User: The target is a DUF1659 domain-containing protein from Enterococcaceae.

Target sequence: MEKIFDSKKSILTFKAVGDDKPRKQTLANLKESATDENILDLGDIFDSLAPKDEPLERLSIVNTHHYDM

Starting antibody Fv, with heavy (HC) and light (LC) chains each numbered sequentially: VH: EVQLVQSGAEVKKPGASVKVSCKASGYDFDKGGIHWVRQAPGQGLEWIGGITPKYGRTKYRQKFQGRVTMTADTSTSTVYMELSSLRSEDTAVYYCARLFVGLEDDKSHRRFDVWGQGTLVTVSS VL: DVQVTQSPSSLSASVGDRVTITCRSSQSLSWNPLLSSLSWYLHKPGKAPQLLIYEVSNRASGVPDRFSGSGSGTDFTLTISSLQPEDFATYYCMQLVGKKATFGQGTKVEIK

This is the structural model for those sequences.
Amino acid sequence: MEKIFDSKKSILTFKAVGDDKPRKQTLANLKESATDENILDLGDIFDSLAPKDEPLERLSIVNTHHYDM
Amino acid sequence: EVQLVQSGAEVKKPGASVKVSCKASGYDFDKGGIHWVRQAPGQGLEWIGGITPKYGRTKYRQKFQGRVTMTADTSTSTVYMELSSLRSEDTAVYYCARLFVGLEDDKSHRRFDVWGQGTLVTVSS
Amino acid sequence: DVQVTQSPSSLSASVGDRVTITCRSSQSLSWNPLLSSLSWYLHKPGKAPQLLIYEVSNRASGVPDRFSGSGSGTDFTLTISSLQPEDFATYYCMQLVGKKATFGQGTKVEIK
Repeated sequence: MEKIFDSKKSILTFKAVGDDKPRKQTLANLKESATDENILDLGDIFDSLAPKDEPLERLSIVNTHHYDM
Repeated sequence: EVQLVQSGAEVKKPGASVKVSCKASGYDFDKGGIHWVRQAPGQGLEWIGGITPKYGRTKYRQKFQGRVTMTADTSTSTVYMELSSLRSEDTAVYYCARLFVGLEDDKSHRRFDVWGQGTLVTVSS
Repeated sequence: DVQVTQSPSSLSASVGDRVTITCRSSQSLSWNPLLSSLSWYLHKPGKAPQLLIYEVSNRASGVPDRFSGSGSGTDFTLTISSLQPEDFATYYCMQLVGKKATFGQGTKVEIK
């Protein structure tokens, strides 16, 4: 039984401004071969463009796989 | 006008360190990054590493890890590259380059669009 | 680590010739430009490198339209449609993956 890759994405969560909900940015359609280092580099690039009072607070990596039964 | 101006030529002995400066002007220094590329005599361009000045985050080519340090001084819009334990094969012209980062259609577009004039570092006995 | 290989390493051509330089990367250029991008640079002795083409096919400001870029996946091409005397230089492709850059070994173009 073989685990089959479906998709990979990253969710960037930025620090909330005041009482507002944190802003999120999704980086979809990442290739399976994209490493954690690659994705963290993308996070840093987006952080460098963010407003100074809204820095990147969390980077999540979401991998989806399935099994054919 | 976006400009990168580097410090002058250096002559060093093996085992010493060299620190090259790159002063940026004409753009928001906190945007994008500053990267370093060298060319040894008779060789091609070789990427050394880069720094994102906003938070001082660095990335180095593995072969330089442990010998190179990049820092940024936002008050003077200047990046420094220090290379230690110099060897004769480190003789090269060292360039700084701006990594331009533009946001279009929810994508960042990146390129080395502006280069410094180069700094000759000579390592000899 | 990403490897970037150019072909040929050098070439000689006459003014007016069509010149083609190829670049092959060990890592496929991403469908997402944020992950990976490919650009071409011109380098003359005593001068700083100059950006020619970014993101495969976009000509940088001030670059003559005789320069064009194409390609996808792992294979990319720089074309000079009609070589001029000022085009004598070494040409480099460069792949950027995340914050890491990798240059090809360069292609020296000599004018006959």

Expert: The structures and binding effects here are all computed, and only experiments could confirm them.

User: What happens with HC R110H and LC W31H together?

Expert: This variant ranks about level with the start, which remains the reference. HC H110 rests against target I45 as the arginine does, while LC H31 trades packing on target K31 for a backbone hydrogen bond. The pose shifts, and contacts elsewhere are both gained and lost.

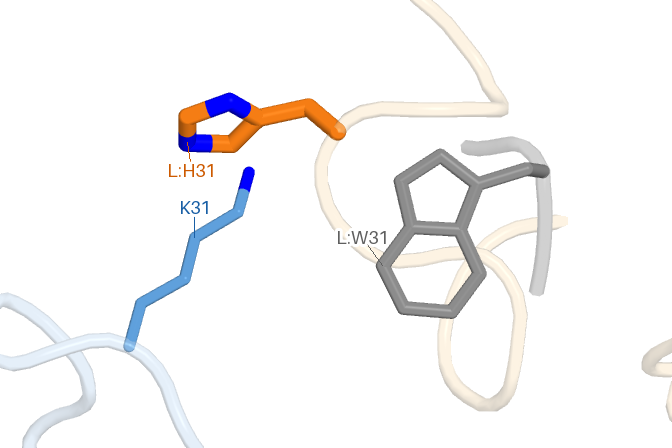
LC W31H beside target K31, with the old binder overlaid on the new pose, the old side chain gray, the new one orange and the target residue blue. Here and below, any dashes link polar atoms that lie close in one sampled model; the text counts only contacts that most of the models share.

User: What about HC S108V, in CDR-H3?

Expert: It is predicted to strengthen binding. Serine only grazes target I45, whereas valine packs against F46 and L49 on the target helix. A nonpolar side chain probably covers this hydrophobic patch better than a small polar one. This variant becomes the reference.

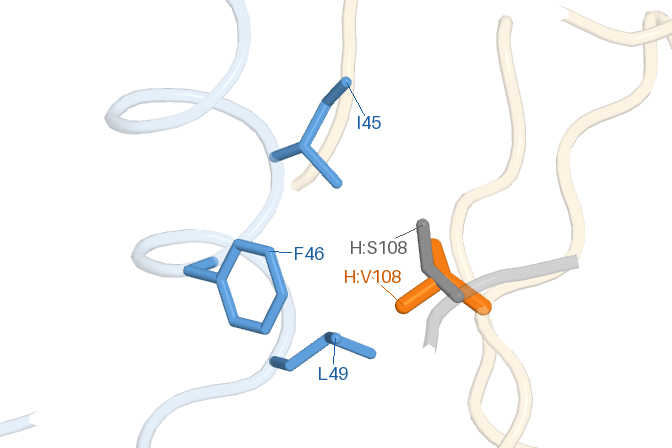
HC S108V with target I45, F46 and L49.

User: How do LC K99N and LC K100P fare together?

Expert: They are predicted to diminish binding sharply, so neither is kept. In the reference, these CDR-L3 lysines face acidic residues: LC K99 lies against target D41 and D44, with a backbone hydrogen bond to D41, and LC K100 forms a salt bridge with target E37. The variant cannot be placed reliably on the target, and the pair alone does not show which mutation is responsible.

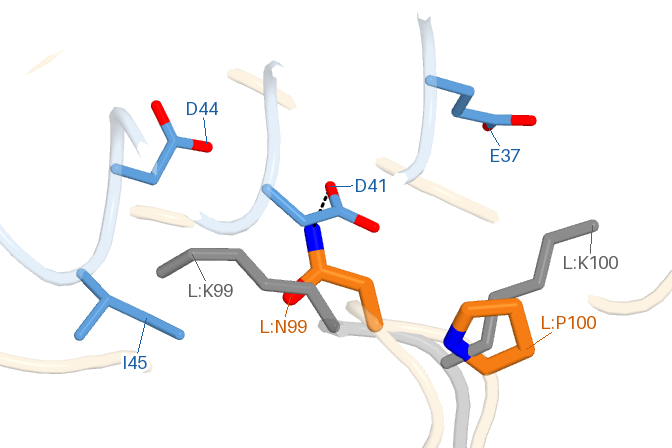
LC K99N and K100P with target E37, D41, D44 and I45.

User: And HC Y55F with LC K100P?

Expert: That combination ranks far lower than the reference and is dropped. Phenylalanine lacks the hydroxyl that lets HC Y55, in CDR-H2, hydrogen-bond to target D47, and proline cannot pair with target E37. No dependable pose emerges. Suspicion falls on the proline, shared with the previous variant, though neither variant isolates it.

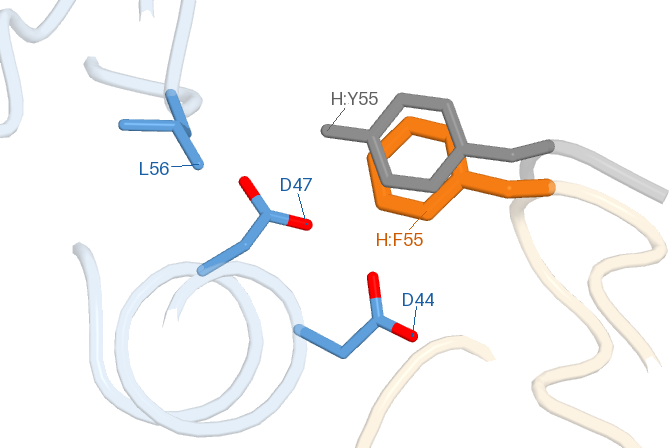
HC Y55F with target D44, D47 and L56.

User: What does HC K31L do in CDR-H1?

Expert: Predicted binding is essentially unchanged, and the lysine stays. It packs against target S48 and hydrogen-bonds to the backbone of target A50, while leucine just brushes S48. The contacts do not explain why that loss costs so little.

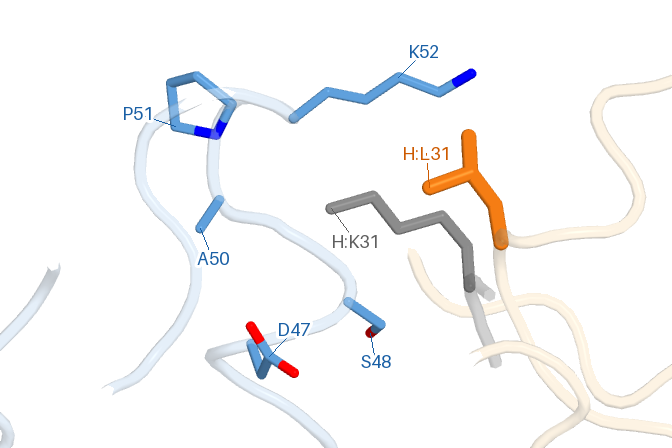
HC K31L with target D47, S48, A50, P51 and K52.

User: How about LC W31V, in CDR-L1?

Expert: It ranks about the same and is not adopted. Tryptophan lies against target K31 and A34 and hydrogen-bonds to target S33, whereas valine scarcely reaches K31 and S33. The large ring's contacts with this target loop seem dispensable, which also fits the earlier histidine variant.

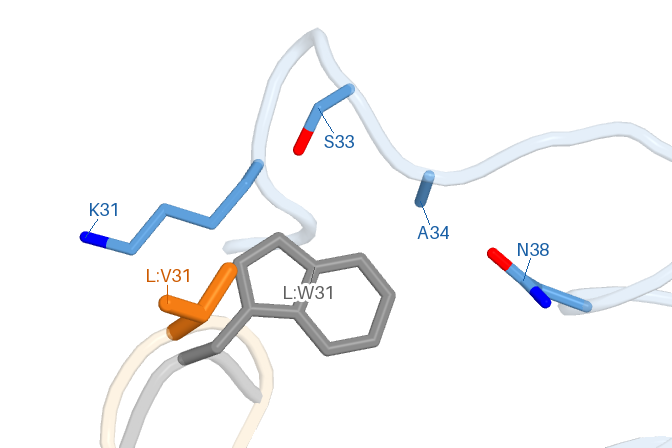
LC W31V with target K31, S33, A34 and N38.

User: And next door, LC N32P?

Expert: The ranking hardly moves, so the reference stands. Asparagine only skims target L30 and K31, and proline makes no lasting contact. Nearby, LC W31 loses its contacts with target S33 and A34, and LC L35 its packing on target N38. A new salt bridge between LC K99 and target D41 may offset those losses.

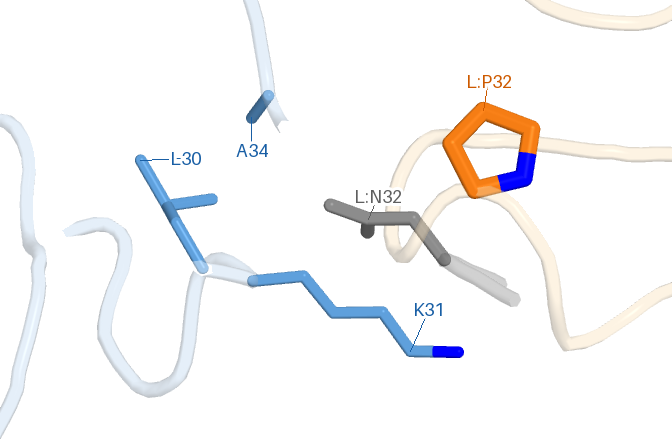
LC N32P with target L30, K31 and A34.

User: What is the effect of LC K100Y?

Expert: This mutation is predicted to weaken binding and is left out. The salt bridge to target E37 gives way to a glancing contact from tyrosine, suggesting that positive charge is more useful here than aromatic bulk.

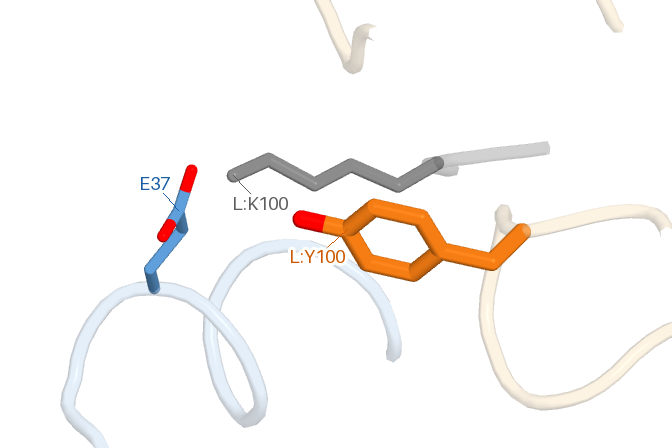
LC K100Y with target E37.

User: Back in CDR-L1, how does LC L35T fare?

Expert: It ranks lower, so leucine stays. Leucine packs against target N38 and L42, but threonine retains only L42, and LC W31 also loses its hydrogen bond to target S33. A shorter, more polar side chain probably covers this stretch of helix less well.

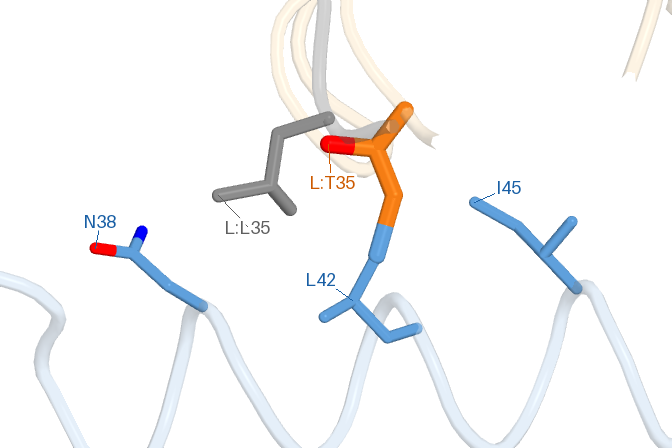
LC L35T with target N38, L42 and I45.

User: What about LC K100P by itself?

Expert: Alone, it is predicted to weaken binding severely, and it is rejected. The lysine that pairs with target E37 is gone, and the complex has no trustworthy pose. Tyrosine also removes the charge but costs less, so proline likely disturbs the CDR-L3 backbone as well. This mutation could account for both earlier pairs containing it, leaving the effects of LC K99N and HC Y55F unknown.

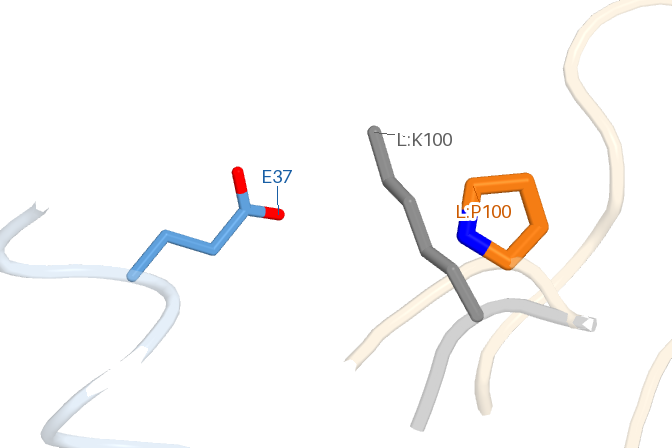
LC K100P with target E37.

User: Suppose HC Y55R is combined with LC L35I?

Expert: Predicted binding holds about steady, and neither mutation is carried forward. HC R55 replaces tyrosine's packing and hydrogen bond at target D47 with a salt bridge, and hydrogen-bonds to the backbone of target L56. LC I35 keeps target L42 but loses N38, as threonine does. Either isoleucine's greater hydrophobicity suffices or the arginine compensates; the pair cannot settle which.

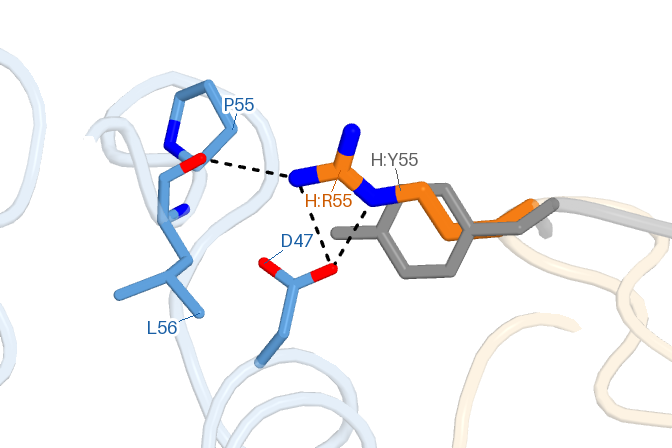
HC Y55R with target D47, P55 and L56, the old binder overlaid on the new pose.

User: What comes of HC G32Q, in CDR-H1?

Expert: It ranks alongside the reference, which keeps its glycine. That glycine makes a backbone hydrogen bond to target S48, whereas glutamine has no persistent contact with the target. The bond appears to contribute little.

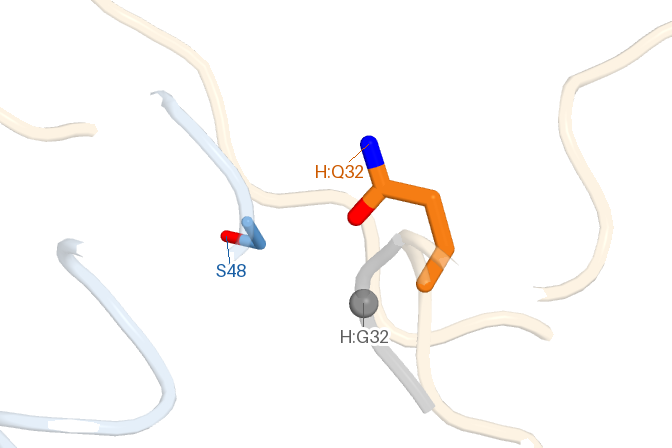
HC G32Q with target S48.

User: And HC R57S, in CDR-H2?

Expert: Serine is predicted to diminish binding, so arginine is retained. HC R57 both packs against target D44 and forms a salt bridge with it, while serine hardly reaches it. LC W31 gains packing on target N38, but that apparently cannot replace a long, positive side chain beside the aspartate.

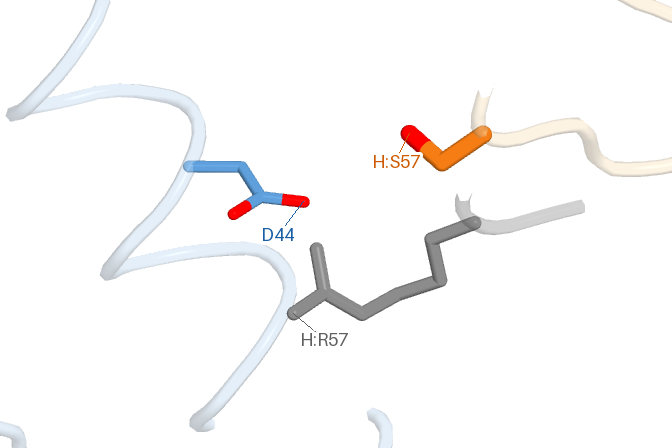
HC R57S with target D44.

User: How do HC D28Q and HC G102P do together?

Expert: The variant ranks far lower and is set aside. In the reference, HC D28 in CDR-H1 only grazes target K52, and HC G102 in CDR-H3 only grazes target L49. Such slight contacts do not explain the drop, and the new pose is too uncertain to read. Replacing flexible glycine with proline might distort CDR-H3, but neither mutation is tested alone.

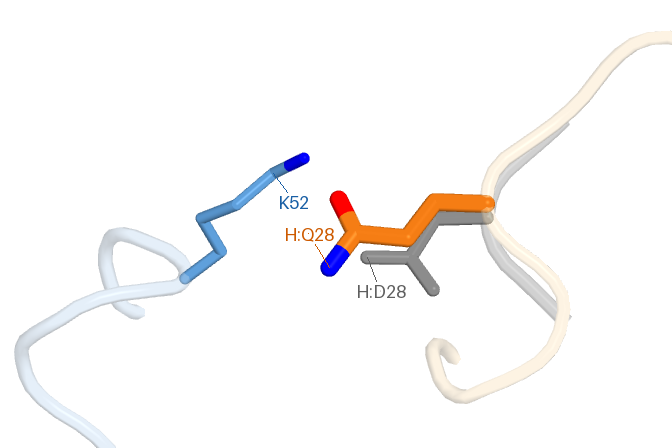
HC D28Q with target K52.

User: What about HC T52R with LC K99F?

Expert: Together they are predicted to boost binding greatly. In CDR-H2, HC T52 simply rests against target D44. Arginine there packs against and forms salt bridges with target D44 and D47, and hydrogen-bonds to target S48 and the D44 backbone. LC F99 gives up the backbone hydrogen bond to target D41, keeps the packing on D41 and D44, and extends it to target I45. HC R57 also gains contacts with target L40 and D41.

Better charge pairing and wider nonpolar coverage may both help, though their shares cannot be separated. Both mutations enter the reference.

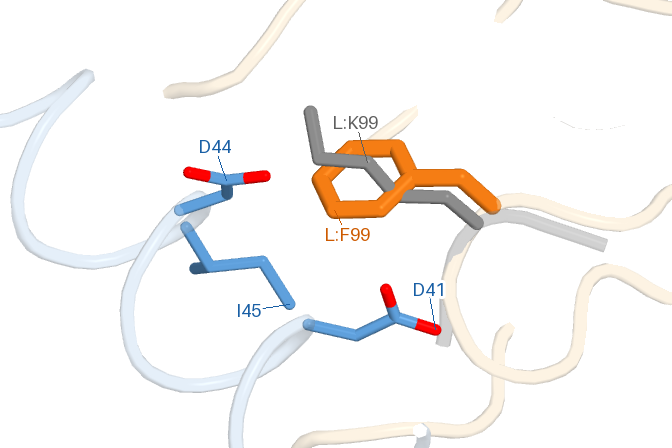
LC K99F with target D41, D44 and I45.

User: And LC L34I, in CDR-L1?

Expert: It ranks higher than the updated reference and is kept. Leucine packs against target L42 and F46, and isoleucine holds those contacts while adding target I45. The side chains are the same size, so the gain probably comes from branching that better fits this hydrophobic surface.

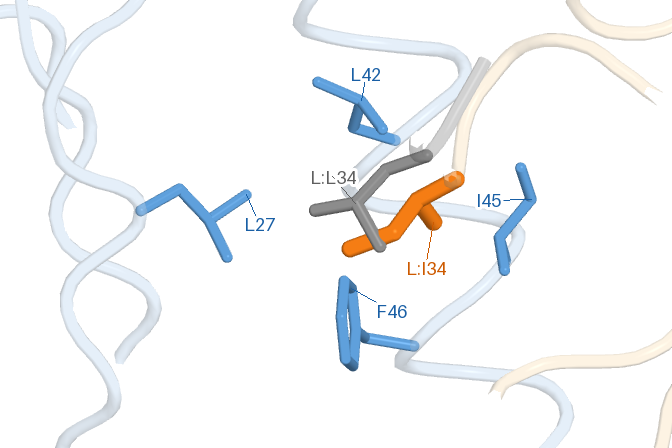
LC L34I with target L27, L42, I45 and F46.

User: Which design ranks highest overall?

Expert: The variant carrying HC T52R, HC S108V, LC L34I and LC K99F. It ranks far higher than the start, and its interface is predicted with confidence.

Its sequence: VH: EVQLVQSGAEVKKPGASVKVSCKASGYDFDKGGIHWVRQAPGQGLEWIGGIRPKYGRTKYRQKFQGRVTMTADTSTSTVYMELSSLRSEDTAVYYCARLFVGLEDDKVHRRFDVWGQGTLVTVSS VL: DVQVTQSPSSLSASVGDRVTITCRSSQSLSWNPILSSLSWYLHKPGKAPQLLIYEVSNRASGVPDRFSGSGSGTDFTLTISSLQPEDFATYYCMQLVGFKATFGQGTKVEIK

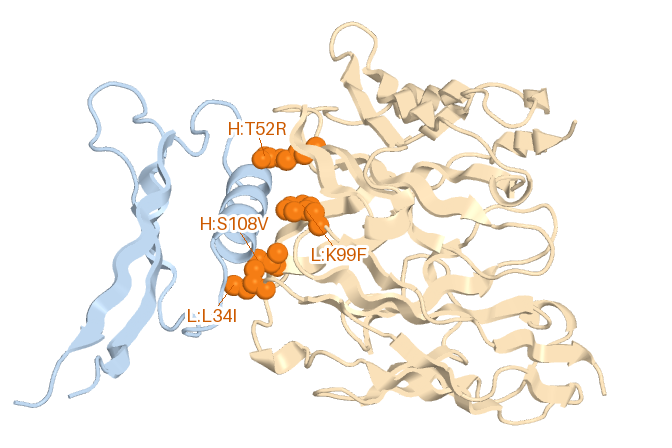
The whole final complex, with the target pale blue, the binder pale orange and the side chains that differ from the start as orange spheres.

User: What does this target want from a binder?

Expert: The predictions favor matching both the acidic and the hydrophobic surface of the target's helical site. Acidic E37, D41, D44 and D47 call for long, positive side chains: arginine at HC 52 and HC 57, and lysine at LC 100. Single mutations support HC R57 and LC K100, while the predicted gain from HC R52 is seen only together with LC F99. HC K54 and HC K59 add modelled salt bridges but are never varied.

Against target L42, I45, F46 and L49, the predictions favor well-fitting nonpolar residues: valine at HC 108, isoleucine at LC 34, leucine at LC 35 and, alongside HC R52, phenylalanine at LC 99. Positions 31 and 32 of both antibody chains tolerate the substitutions tried.

They disfavor removing the charge at HC 57 or LC 100, placing small polar residues at HC 108 or LC 35, and especially proline at LC 100. Proline at HC 102 is also suspect, though the evidence comes only from its pairing with HC D28Q.